Mutational analysis of a minibinder against a WYL domain-containing protein

The target was a WYL domain-containing protein from a marine sediment metagenome, and the sequence used may represent one domain of it.

Target sequence: MKLYNIASSLILEVASRNDIMDGMHQRRIMELYYDDDEDPGGKGRRWIQMYCYGISKAGNDVVRVYQVGGDTKTIQPGWKLFRVDRMNNLRKLSGTFDESKPLFNPNGDKDMINIHYITQFDN

Starting binder sequence: DEEDEDEEEDEELEELRRRGNRIFDALFRLAEEFAEDGNISGYNAVMRIKDSLREVVERLAEELRRQ

The site comprised target strand residues, including Trp47, Tyr66 and Val68, and loops bearing Ile29, Gly70 to Gly78, Leu93 to Thr96, and Lys101. The 67-residue binder faced it with two helices and served as the first baseline. All structures and binding effects were computed, not measured in a laboratory.

(1) Phe28Trp/Tyr43Thr was predicted to be harmful. Binder Phe28 had rested against target Ile29, Trp47, Val68 and Leu93, while Tyr43 had hydrogen-bonded to the target's Thr96 backbone. The variant could not be placed reliably, so crowding by tryptophan and the short reach of threonine remained only possible causes.

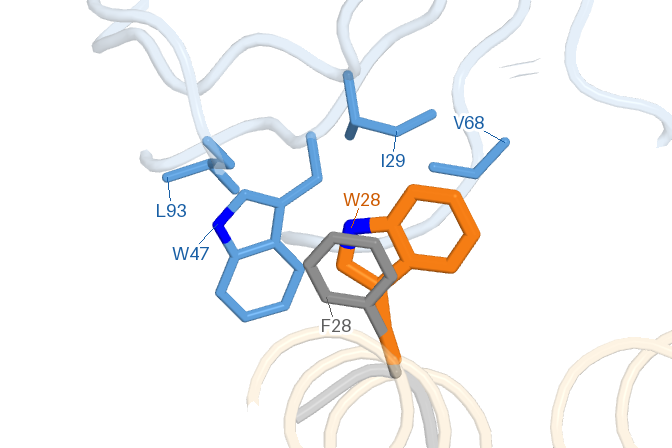
Phe28Trp, overlaid on the earlier pose, near target Ile29, Trp47, Val68 and Leu93, with the old side chain gray, the new orange and target residues blue. Only one of the repeated predictions is pictured each time, with dashes for its possible hydrogen bonds; a bond that most other predictions lack is treated as absent in the text.

(2) Asp25Tyr/Glu32Gly/Glu36Asn/Asp51Tyr was expected to reduce affinity. Binder Asp25 had hydrogen-bonded to the backbone of target Gly70, Glu32 to that of Ser94 and Gly95, and Asp51 had paired with Lys101; Glu36 only grazed Ser94. No dependable complex emerged, perhaps because several polar anchors were replaced together.

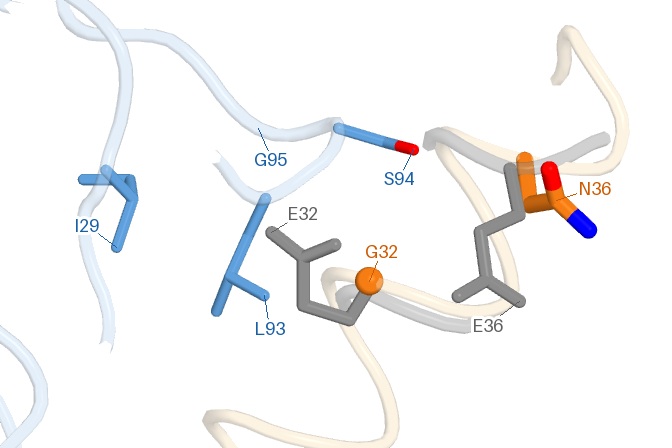
Glu32Gly/Glu36Asn, overlaid on the earlier pose, near target Leu93, Ser94 and Gly95.

(3) With Asp25Phe/Glu58Val, predicted binding was reduced and the binder's position became uncertain. A phenyl ring cannot reproduce the hydrogen bond from Asp25 to target Gly70. That seemed the likelier cause, since binder Glu58 had only brushed target Gln76.

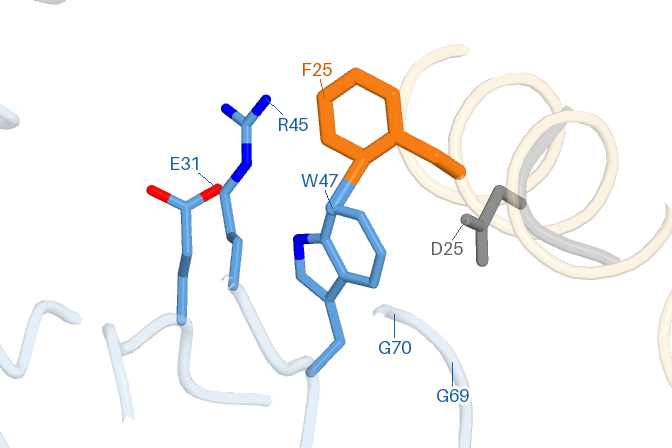
Asp25Phe beside target Trp47, Gly69 and Gly70.

(4) Phe28Val/Glu32Phe/Tyr43Ser/Arg54Gly was predicted to be harmful, and gave no trustworthy structure. It removed the binder's aromatic side chains at 28 and 43, the carboxylate facing target Ser94 and Gly95, and the arginine bonded to target Tyr66. Their separate effects could not be resolved.

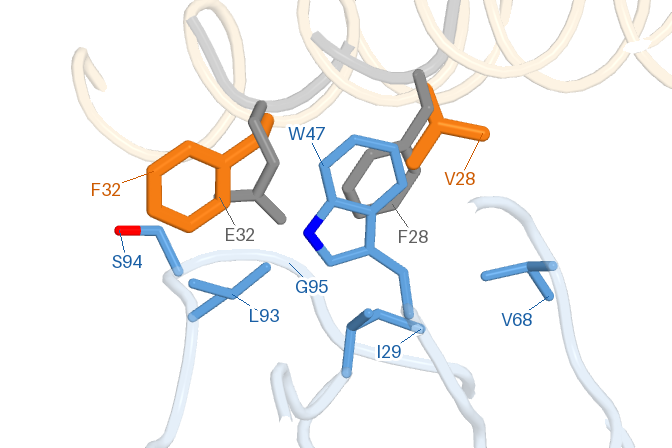
Phe28Val/Glu32Phe, overlaid on the earlier pose, near target Trp47, Val68, Leu93 and Ser94.

(5) Arg17Phe/Glu32Asp/Glu36Thr/Glu58Asp was expected to reduce affinity. Binder Arg17 had lain along target Lys73 to Ile75 and hydrogen-bonded to the Thr72 backbone. Phenylalanine lacks that donor, and Asp32 may have fallen short of target Ser94 and Gly95, but the modelled complex was too uncertain to tell.

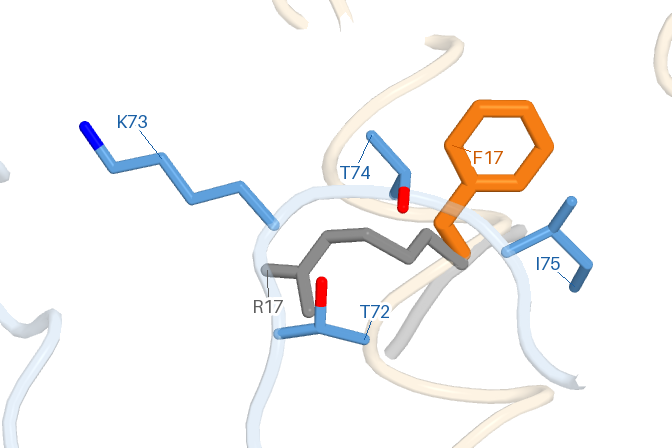
Arg17Phe beside target Thr72 to Ile75.

(6) Phe28Val alone reduced predicted binding and left the docking unresolved. Valine is hydrophobic but small, and probably could not span the patch formed by target Ile29, Trp47, Val68 and Leu93 as the ring had.

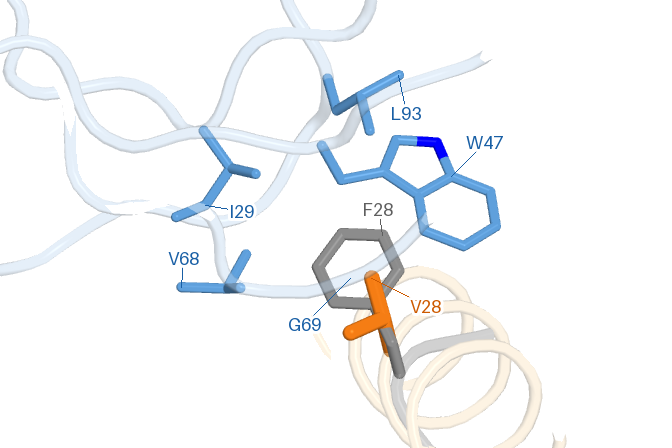
Phe28Val, overlaid on the earlier pose, near target Ile29, Trp47, Val68 and Leu93.

(7) Asp25Ser/Ala35Gly was predicted to be harmful, with no credible placement of the binder. Serine may have been too short to reach target Gly70, while glycine removed the methyl group lying against target Ser94 and tends to destabilize helices.

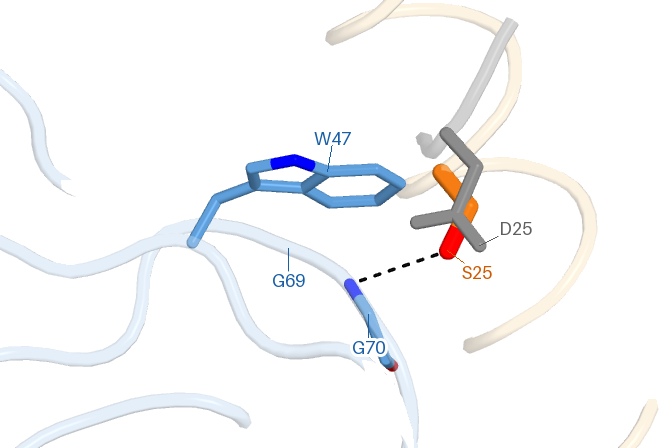
Asp25Ser beside target Trp47, Gly69 and Gly70.

(8) Asp51Ala was expected to reduce affinity. Alanine could not form the salt bridge between the binder's second helix and target Lys101. The variant had no well-defined binding mode, suggesting that this charge pair helped to position the binder.

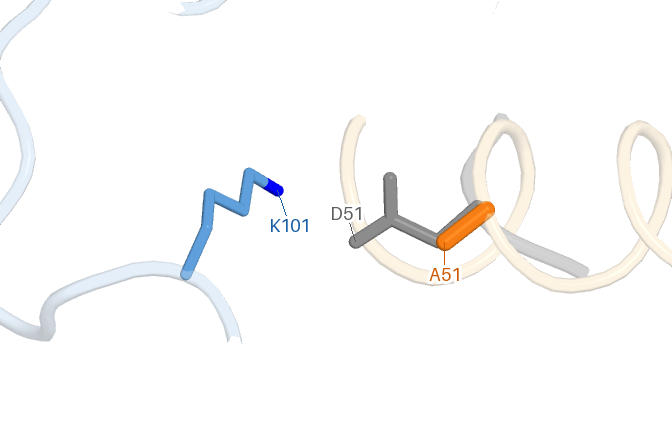
Asp51Ala, overlaid on the earlier pose, near target Lys101.

(9) Arg54Lys left predicted binding essentially unchanged and was not retained. Arginine had hydrogen-bonded to target Tyr66 and contacted Gln76, whereas lysine lay against Pro77 and bonded to its backbone. Binder Asn21 and Asp25 gained hydrogen bonds to target Gln76, which may have compensated.

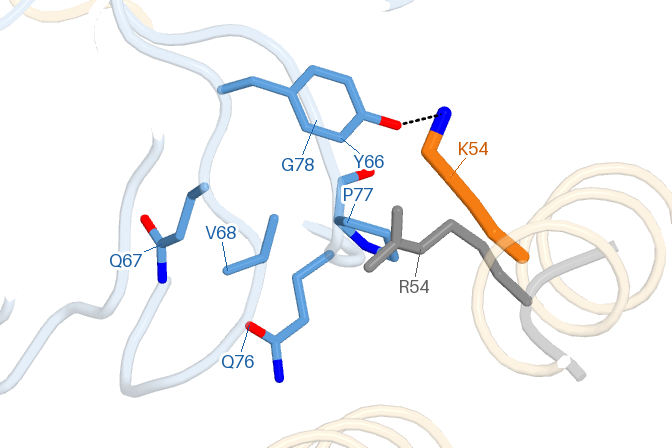
Arg54Lys near target Tyr66, Gln76 and Pro77.

(10) Glu9Thr/Asp25Asn/Glu58Lys/Ala61Glu was expected to enhance affinity and became the baseline. Binder Asn25 kept the hydrogen bond to target Gly70 and added one to Gln76, although its contact with Trp47 lapsed. Glu61 touched target Ile75 as alanine had, Thr9 and Lys58 made no persistent contact, and Arg17 lost contacts along target Thr72 to Thr74. An amide, which both donates and accepts hydrogen bonds, plausibly suited position 25, but its contribution was not isolated.

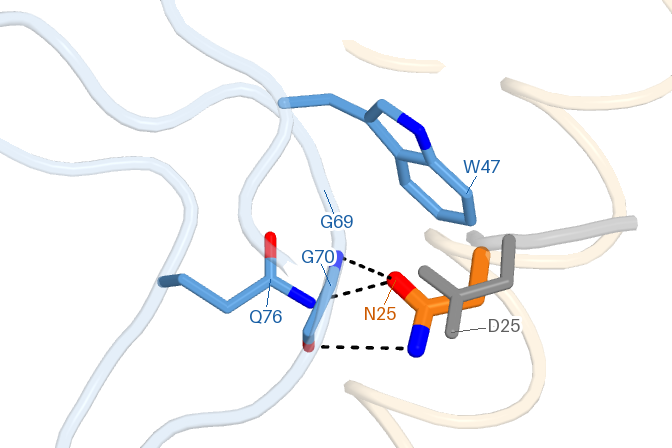
Asp25Asn near target Trp47, Gly70 and Gln76.

(11) Glu3Thr/Glu36Asp was predicted to be harmful, and the complex became poorly defined. Binder Glu3 had been close to the like-charged target Asp36, and binder Glu36 had scarcely reached target Ser94. These contacts did not explain the loss.

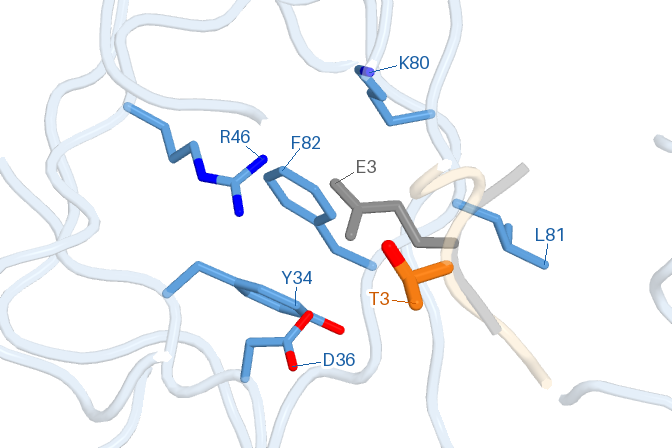
Glu3Thr near target Tyr34, Asp36 and Arg46.

(12) With Leu60Arg, predicted binding was improved, and the mutation was carried forward. Neither side chain contacted the target consistently, but the binder shifted and its Asn21 gained a hydrogen bond to the target's Gln76 backbone. The benefit was presumably indirect.

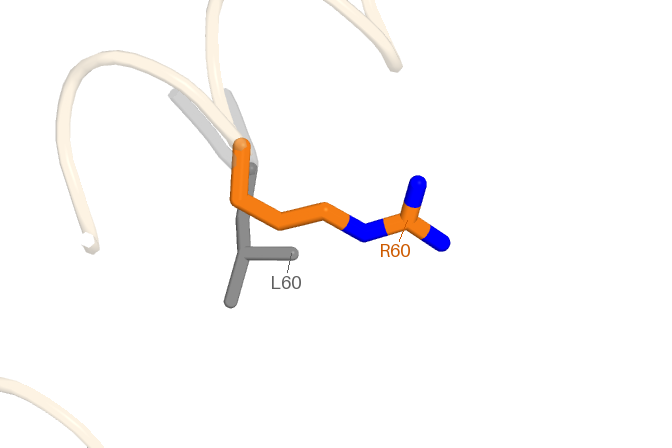
Leu60Arg, with no target residue close enough to be drawn.

(13) Tyr43His was predicted to be helpful and joined the baseline. Tyrosine had lain against target Gly95 and Thr96 and bonded to the Thr96 backbone, whereas histidine kept only the Gly95 contact. The smaller ring may have fitted this loop more easily, though the contacts did not account for the gain.

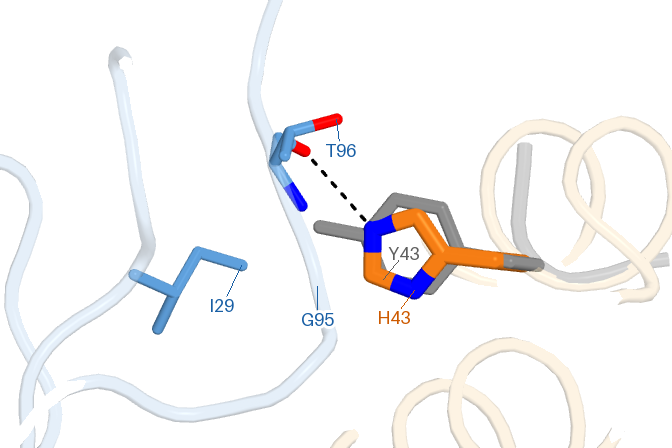
Tyr43His near target Ile29, Gly95 and Thr96.

(14) Phe28Val, now in the updated baseline, was expected to reduce affinity. Valine reached target Trp47 and Val68 but not Ile29 or Leu93, supporting the inference that this patch needed a larger side chain. Binder Arg17 also lost target Lys73, and new contacts from Glu32 to target Ser94 and Arg54 to target Gln76 did not make up the difference.

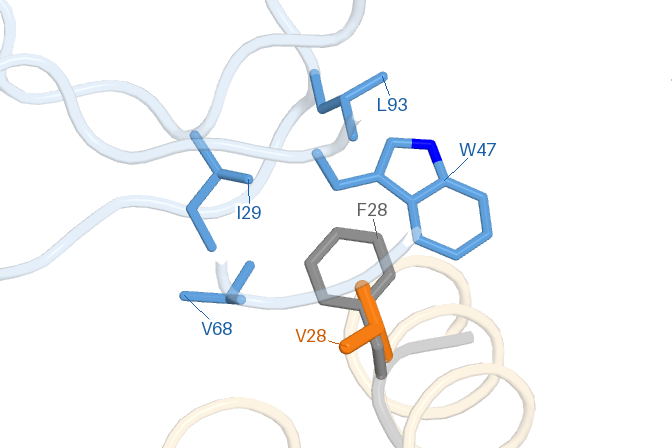
Phe28Val among target Ile29, Trp47, Val68 and Leu93.

(15) Phe24Ile/Leu53Phe improved predicted binding and was adopted. Binder Ile24 kept the contact with target Gln76 but not Pro77, while position 53 remained without a lasting target contact. Binder Asn21 gained a hydrogen bond to Gln76, Arg54 settled against the same residue, and Lys50 against target Val68, although Arg17 lost target Lys73. Either mutation may have let these neighbours seat more closely.

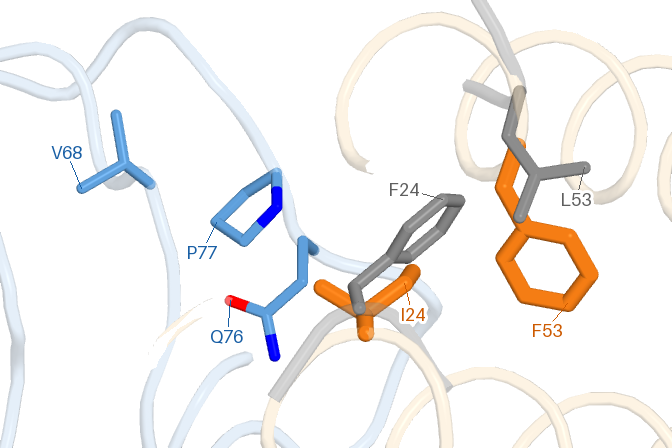
Phe24Ile/Leu53Phe near target Val68, Gln76 and Pro77.

(16) Arg17Gln/Lys50Ile/Lys58Gln/Glu61Asp was predicted to be harmful. The shorter binder side chains at 17, 58 and 61 all lost target Ile75, and Ile50 could not replace the lysine's hydrogen bond to the Val68 backbone. Binder Asn21 and Arg54 also lost hydrogen bonds to the backbone of the target's Thr74 to Gln76 stretch. Together, the mutations apparently loosened the hold on this loop.

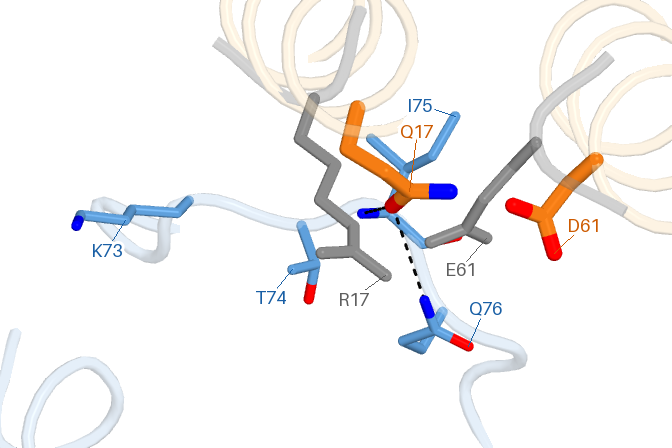
Arg17Gln/Glu61Asp beside target Lys73 to Gln76.

(17) Arg29Met was predicted to be harmless, but offered no gain and was not kept. Methionine preserved the contact with target Trp47 and removed a positive charge near target Arg45, suggesting that this repulsion had cost little.

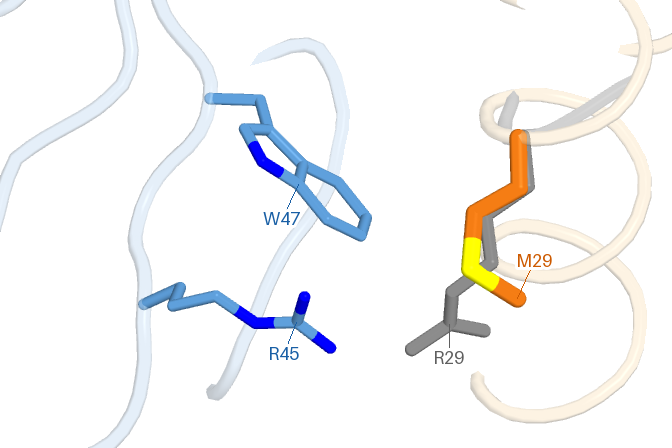
Arg29Met beside target Arg45 and Trp47.

The best design was variant 15, carrying Glu9Thr/Phe24Ile/Asp25Asn/Tyr43His/Leu53Phe/Glu58Lys/Leu60Arg/Ala61Glu. Its predicted binding was far better than that of the starting design, and its interface was modelled with confidence.

Final binder sequence: DEEDEDEETDEELEELRRRGNRIINALFRLAEEFAEDGNISGHNAVMRIKDSFREVVKRREEELRRQ

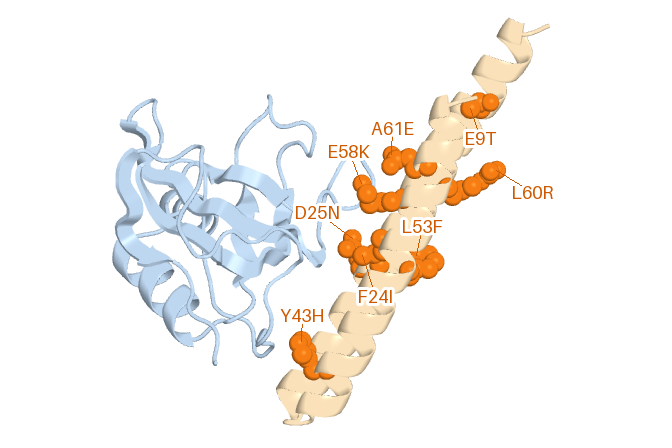
The final complex, with the target pale blue, the binder pale orange and side chains differing from the start as orange spheres.

The predictions favored phenylalanine at binder position 28, covering target Ile29, Trp47, Val68 and Leu93, and aspartate at 51, paired with target Lys101. Histidine was preferred to tyrosine at 43, and in the final model it bonded to the target's Thr96 backbone.

Much of the remaining interface paired polar side chains with exposed target backbone: binder Asn21 with Thr74 and Gln76, Asn25 with Gly70, Glu32 with Ser94 and Gly95, Lys50 with Val68, and Arg54 with Gln76 and Pro77. Long side chains at binder positions 17, 58 and 61 helped to cover target Ile75, and Ile24 lay against target Gln76. Lysine at 54 and methionine at 29 were tolerated, and Arg60 was favored despite lying outside the interface.

The clearest substitutions to avoid were valine at 28 and alanine at 51. On the weaker evidence of combined mutations, the predictions also disfavored aromatic residues or serine at 25, replacement of Glu32, and shorter side chains at 50 and around target Ile75.